The target was an HTH luxR-type domain-containing protein from Rhodobacterales.

Target sequence: MVAAPQVITDDLPADTQSVTFEKVNAGMTVLRRLETGPLPDVMLLDFDFPGFTGLKGIQTVRALLGTRPLGAVVPGAPLELARRLLAVGADAVLPVATPGVALRAAVSLLAAGQRFVIVAPTARPEGHSAAEPLSERELQVLEGICDGLQNKEIAHAFHVQEVTVKMHVRAIIRKLGARNRTQAAMIARDLGIV

Starting nanobody, numbered sequentially along the chain: QVQLVESGGGLVQAGGSLRLSCAASGSISSINLMGWYRQAPGKERELVAAIVIRGGSTYYADSVKGRFTISRDNAKNTVYLQMNSLKPEDTAVYYCAAYDFGYLQEYWGQGTQVTVSS

In silico complex, binder last:
Amino acid sequence: MVAAPQVITDDLPADTQSVTFEKVNAGMTVLRRLETGPLPDVMLLDFDFPGFTGLKGIQTVRALLGTRPLGAVVPGAPLELARRLLAVGADAVLPVATPGVALRAAVSLLAAGQRFVIVAPTARPEGHSAAEPLSERELQVLEGICDGLQNKEIAHAFHVQEVTVKMHVRAIIRKLGARNRTQAAMIARDLGIV
Amino acid sequence: QVQLVESGGGLVQAGGSLRLSCAASGSISSINLMGWYRQAPGKERELVAAIVIRGGSTYYADSVKGRFTISRDNAKNTVYLQMNSLKPEDTAVYYCAAYDFGYLQEYWGQGTQVTVSS
């Protein structure tokens, strides 16, 4: 079941798997459907869905779904919001629930019991710090940190200067709200982004 | 634009192994999810395996669980499909797919033929 305000679930992909998509457009319809009908195998809920908004919406749906997989759809979610969504019962955080290949793959991951966060990195190579997600380079550097690589090893792997890696590490620590490099790695693993 | 280049397909005896590769190039910074699809003659294209590029969460179709492994090379922007214990039913064109959630774009490779002889 997909509870999102956009027409992102009406494109029923009967093309690869016996997956039936059900779209729900109204909060009272979601509540009635979950209370009275057979529970869905997987649910996606838009973070801003009318009547079921925010963290309370996720908590309410989690309570109704029991242990069944639940994904939160959050355009441009900061990593701190993603952590809170997982803490209140989401199994995954997605930037959008777009019809097609990615939606089918995301639903398949959730149905398999996987927990994950998909971050939509900025298109800007230089990265900006205004309460934003990690840039692509910052995500690459963070992956190296989580693999136990030193800055010089990360610099070598990505063909950049070590001083460039140091600047990215500082930005990562700040953006994750970490105290240090070690805590940044732990937060990244807790969020499933590396 | 993102380009996907598949390699590693071919002819193999039943019970054999192949490793498919998909190298991504171009504006790849926003790719979030990659996967392998296959299409046998007269059948619809099906998702075989998928991987979240960050975090490494994976999916496998029931027909390939325990035989196929999807993995990613962190430095090369390359996704692999290790296919073991191949069966004639695995014969298909295999397509790499990538998805950019930021720009709502999906990208496909040209496909690589895998043929498993009995």

All structures and effects on binding described here were computed predictions, not measurements.

Trial 1 combined the nanobody mutations Y99G and G102R in CDR3. Predicted outcome: a large loss of affinity. Y99 had packed against target A102, while G102 only grazed target A120. The variant could not be placed reliably, so the loss of the ring and the arrival of a bulky cation could not be told apart as causes. The starting design remained the parent sequence.

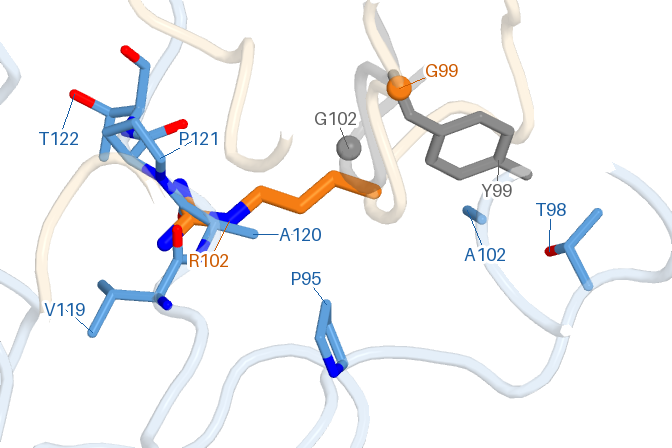
Y99G and G102R overlaid on the parent pose near target T98, A102 and A120, with old side chains gray, new ones orange and target residues blue. These views use one predicted model apiece and draw its polar contacts as dashes; the text goes by what most predictions agree on, which may be fewer bonds.

In trial 2, the CDR3 variant F101V was compared with the parent sequence, and its predicted binding was judged better. F101 had rested on target P95, V96, A102 and I118, whereas valine lay against I118, V119 and A120 in a shifted pose. Nanobody Y99 and E106 gained packing on target P99, and E106 formed a hydrogen bond to the target A102 backbone, although nanobody L33 left target A105. The smaller hydrophobic side chain may have let the loop settle more closely. F101V was carried forward.

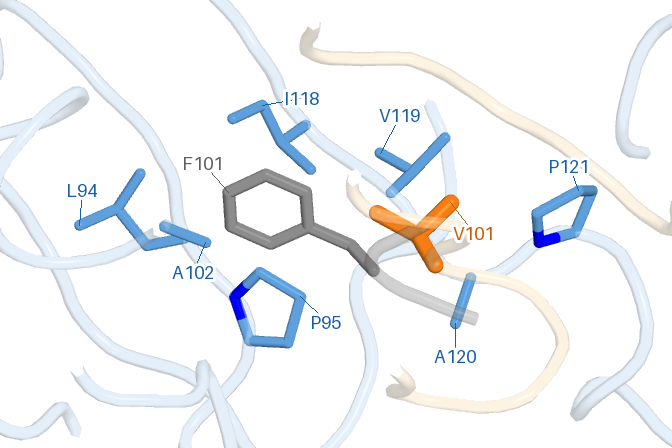
F101V beside target P95, A102, I118, V119 and A120.

Trial 3 introduced S57L and Y59L into CDR2. In simulations of the complex, this variant bound far less favorably than the parent sequence. S57 had touched target Q114 and hydrogen-bonded to the R115 backbone, and Y59 had covered target S108 and L109. Leucine has no hydroxyl, which may have mattered at either position, but no dependable pose emerged. Both mutations were dropped.

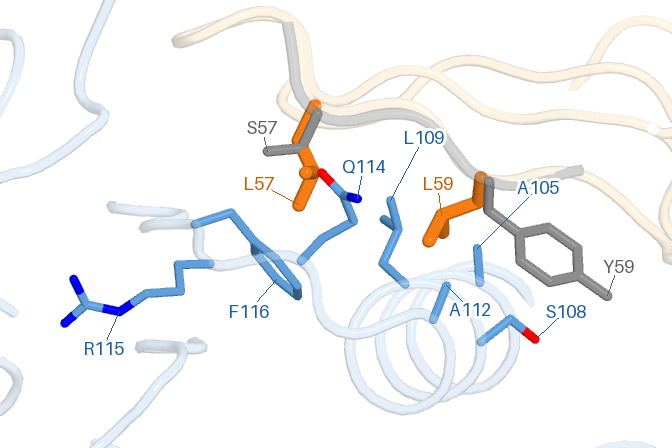
S57L and Y59L overlaid on the parent pose near target S108, L109, Q114 and R115.

Trial 4 tested V101G in CDR3. Predicted binding was impaired. Valine had packed on target I118, V119 and A120, but glycine made only glancing contact with P95, I118 and A120. Together with trial 2, this suggested that the site suited a compact side chain that still supplied some nonpolar surface. Valine was retained.

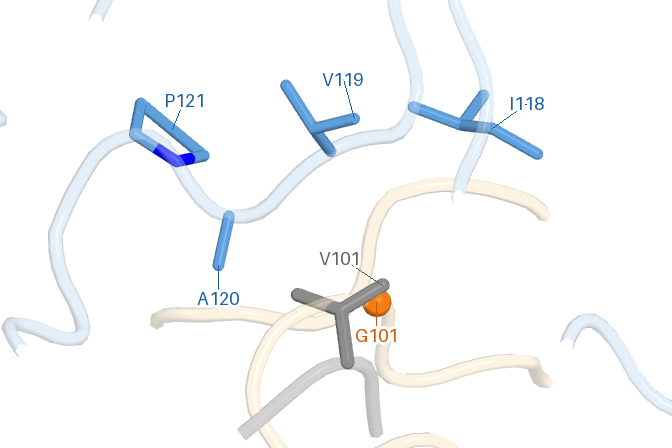
V101G beside target I118, V119 and A120.

Trial 5 paired Y59V in CDR2 with Y99F in CDR3. The model suggested that this variant bound much less strongly than the parent sequence. Y59 had lain on target S108 and L109, and Y99 on target T98, P99 and A102. Each mutation removed a hydroxyl, and Y59V also removed a ring. With the complex unresolved, neither could be singled out, and the pair was discarded.

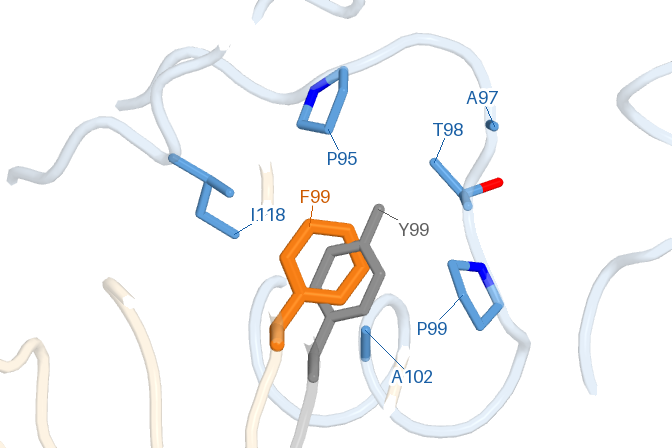
Y99F near target T98, P99, A102 and I118.

Trial 6 made the CDR2 mutation G55D. Predicted outcome: a large loss of affinity. G55 had formed a backbone-to-backbone hydrogen bond with V194, the last residue of the target chain, and the variant had no credible placement. A negative charge may have been unwelcome so close to the terminal carboxylate. The parent sequence was kept.

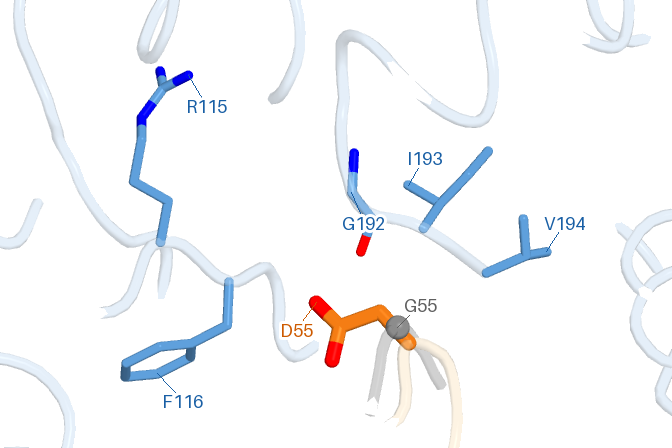
G55D overlaid on the parent pose near target R115, I193 and V194.

In trial 7, the CDR3 variant Y99L was assessed against the parent sequence, and its predicted binding was judged far worse. The tyrosine's packing on target T98, P99 and A102 gave way to an uncertain pose. Because this mutation stood alone, it suggested that hydrophobicity was insufficient here and that a flat aromatic ring fitted the surface better than a branched chain. It was not adopted.

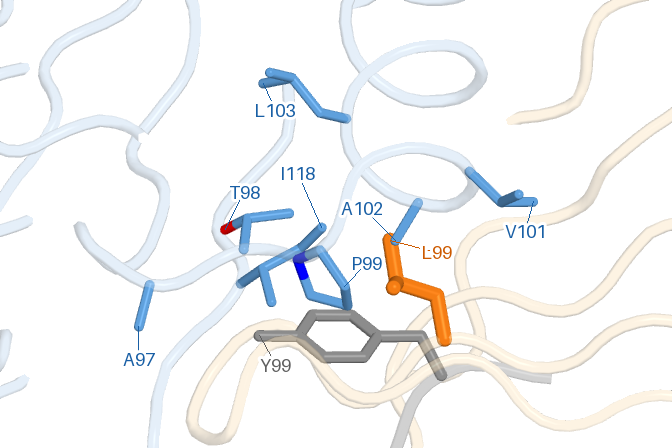
Y99L overlaid on the parent pose near target T98, P99 and A102.

Trial 8 combined T58A in CDR2 with L104M in CDR3. In simulations, the variant bound about as favorably as the parent sequence. Alanine, like threonine, only brushed target L109 and Q114. L104 had skimmed target P95, A97 and P99, and methionine packed on A97 without evident benefit. Both side chains appeared peripheral, and the parent sequence stood.

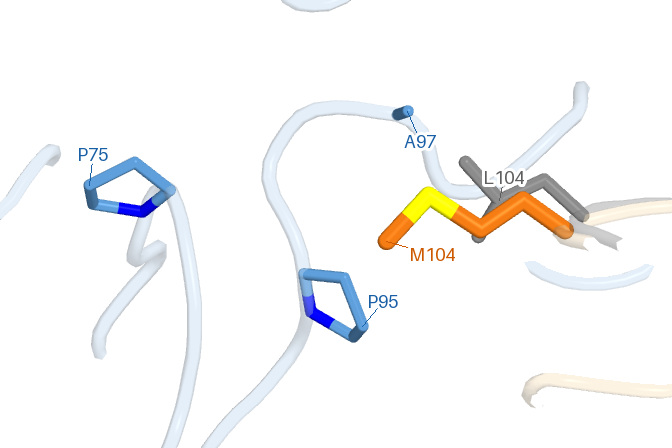
L104M near target P95 and A97.

Trial 9 tested R54D in CDR2 with E106N in CDR3. Predicted binding was severely impaired. R54 had formed a salt bridge with target E136 and packed on L139. Nanobody E106 had lain against target P99 and V101 and hydrogen-bonded to the backbone of target V101 and A102. No reliable complex was obtained. Placing an acid opposite target E136 and shortening and neutralizing residue 106 were both plausible causes, and neither mutation was kept.

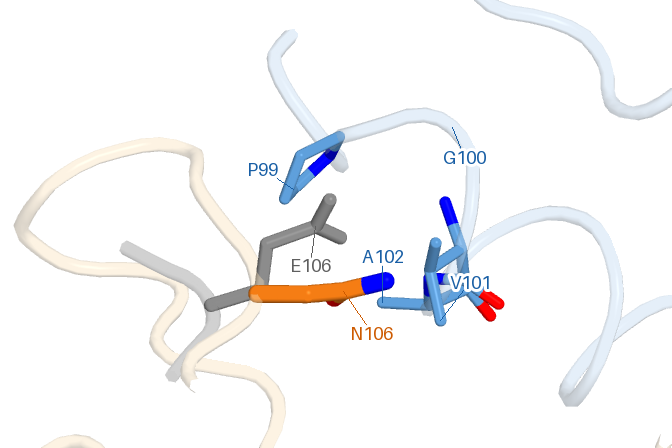
E106N overlaid on the parent pose near target P99, V101 and A102.

Trial 10 brought G55N and Y59T into CDR2. This variant appeared, in the model, to bind more strongly than the parent sequence. N55 hydrogen-bonded to the target R115 backbone, replacing glycine's bond to V194. T59 preserved the tyrosine's packing on target S108 and L109 and added hydrogen bonds to both the side chain and backbone of S108. Nanobody T58 also gained a backbone hydrogen bond to target Q114. Small, neutral polar groups seemed to suit this region, unlike the aspartate tried at 55 or the leucine and valine tried in pairs at 59. The gain could not be apportioned, and both mutations were carried forward.

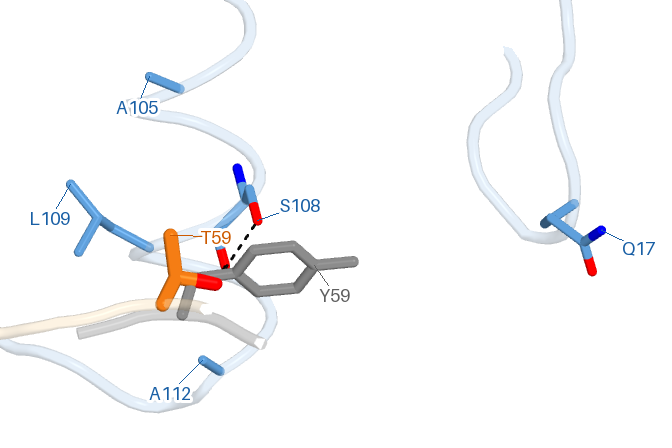
Y59T beside target A105, S108 and L109.

Trial 11 paired V52F with S57Q in CDR2. Predicted outcome: a large loss of affinity. V52 had nestled against target L109 and F116, and S57 now packed on and hydrogen-bonded to target Q114. Both replacements were larger and may have crowded the interface, although the lack of a trustworthy pose left this open. Both were discarded.

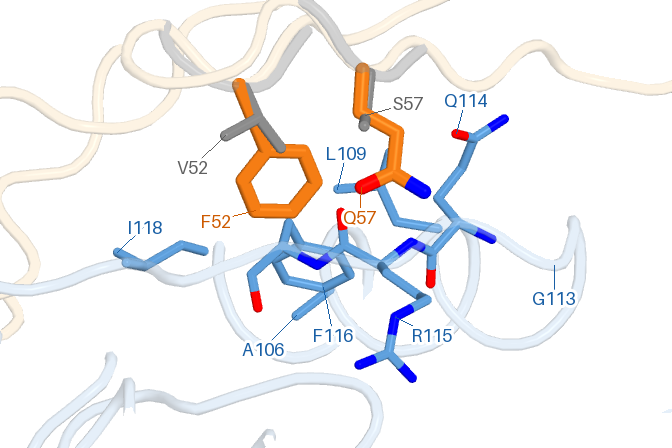
V52F and S57Q overlaid on the parent pose near target L109, Q114 and F116.

In trial 12, the variant carrying N32Q in CDR1 and Y99F in CDR3 was compared with the parent sequence, and its predicted binding was judged better. Q32 stayed on target I118 but lacked asparagine's hydrogen bond to the V119 backbone. F99 kept the tyrosine's contacts with target T98, P99, A102 and I118 and also reached P95. Meanwhile, nanobody V101 lost a contact with target P95, and E106 lost one with target P99. A ring without a hydroxyl may have suited this largely nonpolar patch, though neither mutation was isolated. The result also pointed to Y59V as the likelier problem in trial 5, albeit in a different background. Both mutations entered the parent sequence.

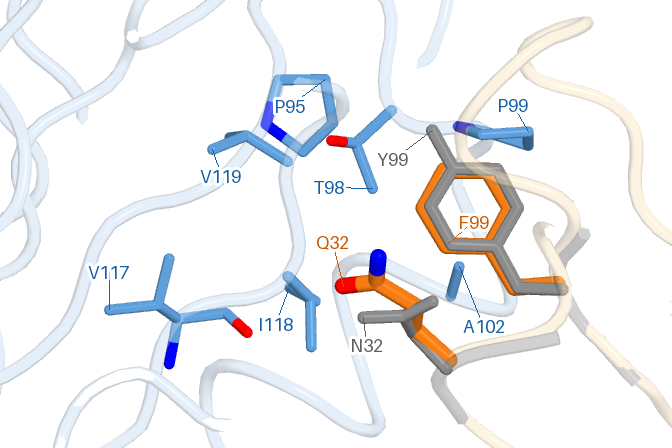
N32Q and Y99F near target P95, P99, A102 and I118, with the previous binder overlaid on the new pose.

Trial 13 introduced N55H in CDR2 and L104D in CDR3. In simulations, the variant bound far less favorably than the parent sequence and had no well-defined pose. N55 had hydrogen-bonded to the target R115 backbone, and L104 had packed on target P95. Histidine may have spoiled the bond's geometry, or aspartate may have been ill suited to a nonpolar contact. Neither was retained.

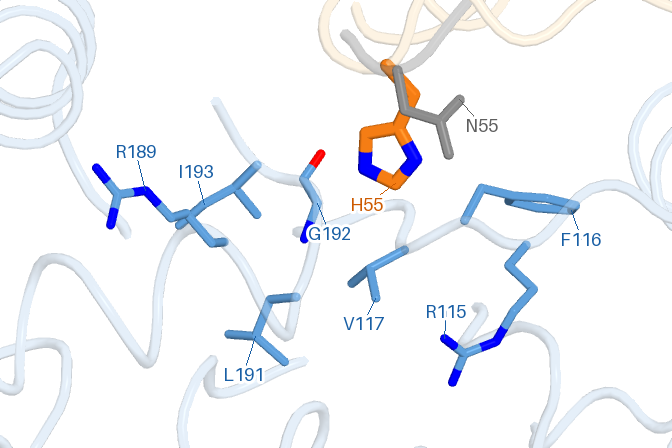
N55H near target R115, F116 and I193.

Trial 14 tested V52M in CDR2. Predicted binding was greatly impaired. Methionine still packed on target L109 and F116, as valine had, but nanobody L33 lost target A102, and F99 lost target P95 and T98. The longer side chain probably held the rest of the nanobody away from the surface, in keeping with the result for the pair containing V52F. Valine stayed.

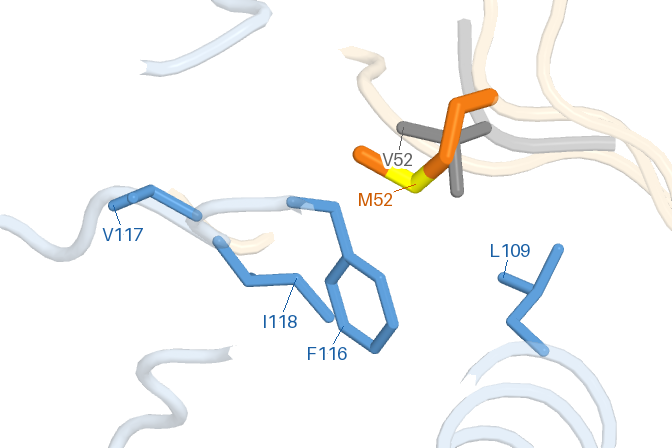
V52M beside target L109, F116 and I118.

Trial 15 combined T59M in CDR2 with E106A in CDR3. The model indicated that this variant bound much less strongly than the parent sequence. Methionine lacked the hydroxyl with which T59 could hydrogen-bond to target S108, and alanine removed most of the side chain that had rested on target V101. The variant could not be positioned with confidence, and either mutation might have been responsible. Both were dropped.

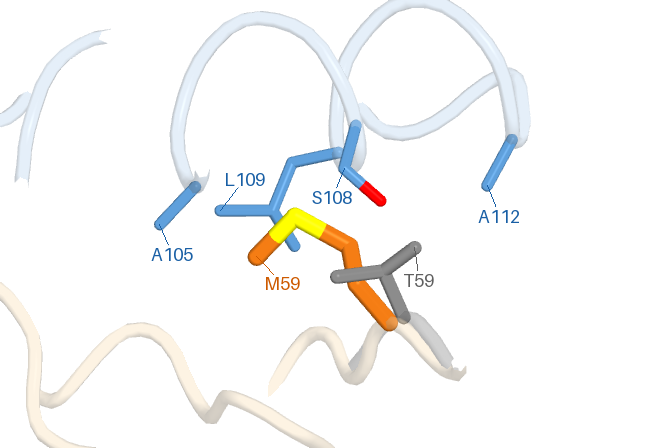
T59M overlaid on the parent pose near target S108 and L109.

Trial 16 made the CDR1 mutation Q32L. Predicted outcome: a large loss of affinity. Q32 had simply packed on target I118, a role leucine might have filled, yet no convincing pose was found. The contacts did not explain this result, and glutamine was kept.

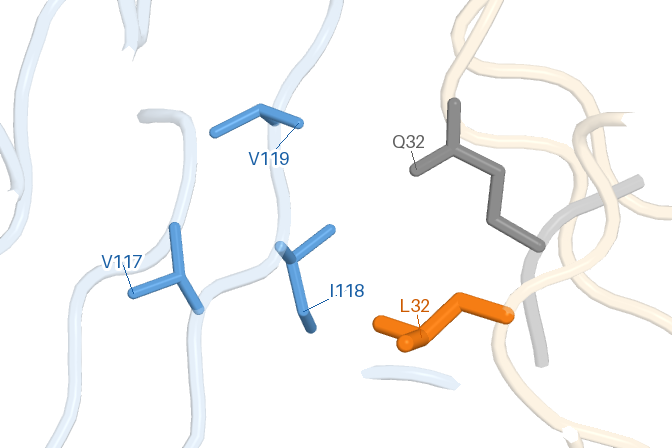
Q32L near target V117, I118 and V119.

The best design was that of trial 12, carrying N32Q, G55N, Y59T, Y99F and F101V. It was predicted to bind far better than the starting nanobody, with a confidently modelled interface.

Final sequence: QVQLVESGGGLVQAGGSLRLSCAASGSISSIQLMGWYRQAPGKERELVAAIVIRNGSTTYADSVKGRFTISRDNAKNTVYLQMNSLKPEDTAVYYCAAFDVGYLQEYWGQGTQVTVSS

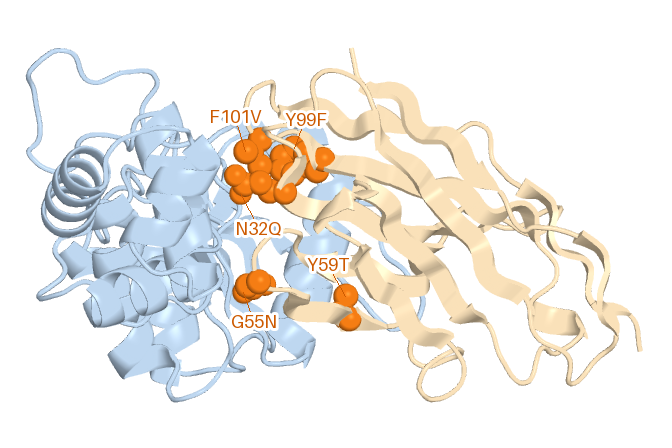
The final complex, with the target pale blue, the nanobody pale orange and side chains differing from the start shown as orange spheres.

Overall, the predictions favored closely sized hydrophobic side chains alongside a polar CDR2. An aromatic ring at nanobody position 99 covered target P95, T98, P99, A102 and I118. Valine at 101 suited target I118 to A120 better than phenylalanine or glycine, and valine at 52 fitted against target L109 and F116. In CDR2, the favored design placed the small polar residues N55, S57 and T59 against the target R115 backbone, Q114 and S108, respectively, with R54 on target I193. Nanobody Q32 rested on target I118, while E106 and the framework residues Y37 and W108 met target V101.

The single mutations argued against leucine at 32 or 99, a longer side chain at 52, aspartate at 55 and glycine at 101. Paired mutations gave weaker grounds for avoiding nonpolar replacements at 59, bulk at 57, acids at 54 or 104, and shorter neutral residues at 106. Alanine at 58 and methionine at 104 were tolerated together but offered no predicted gain.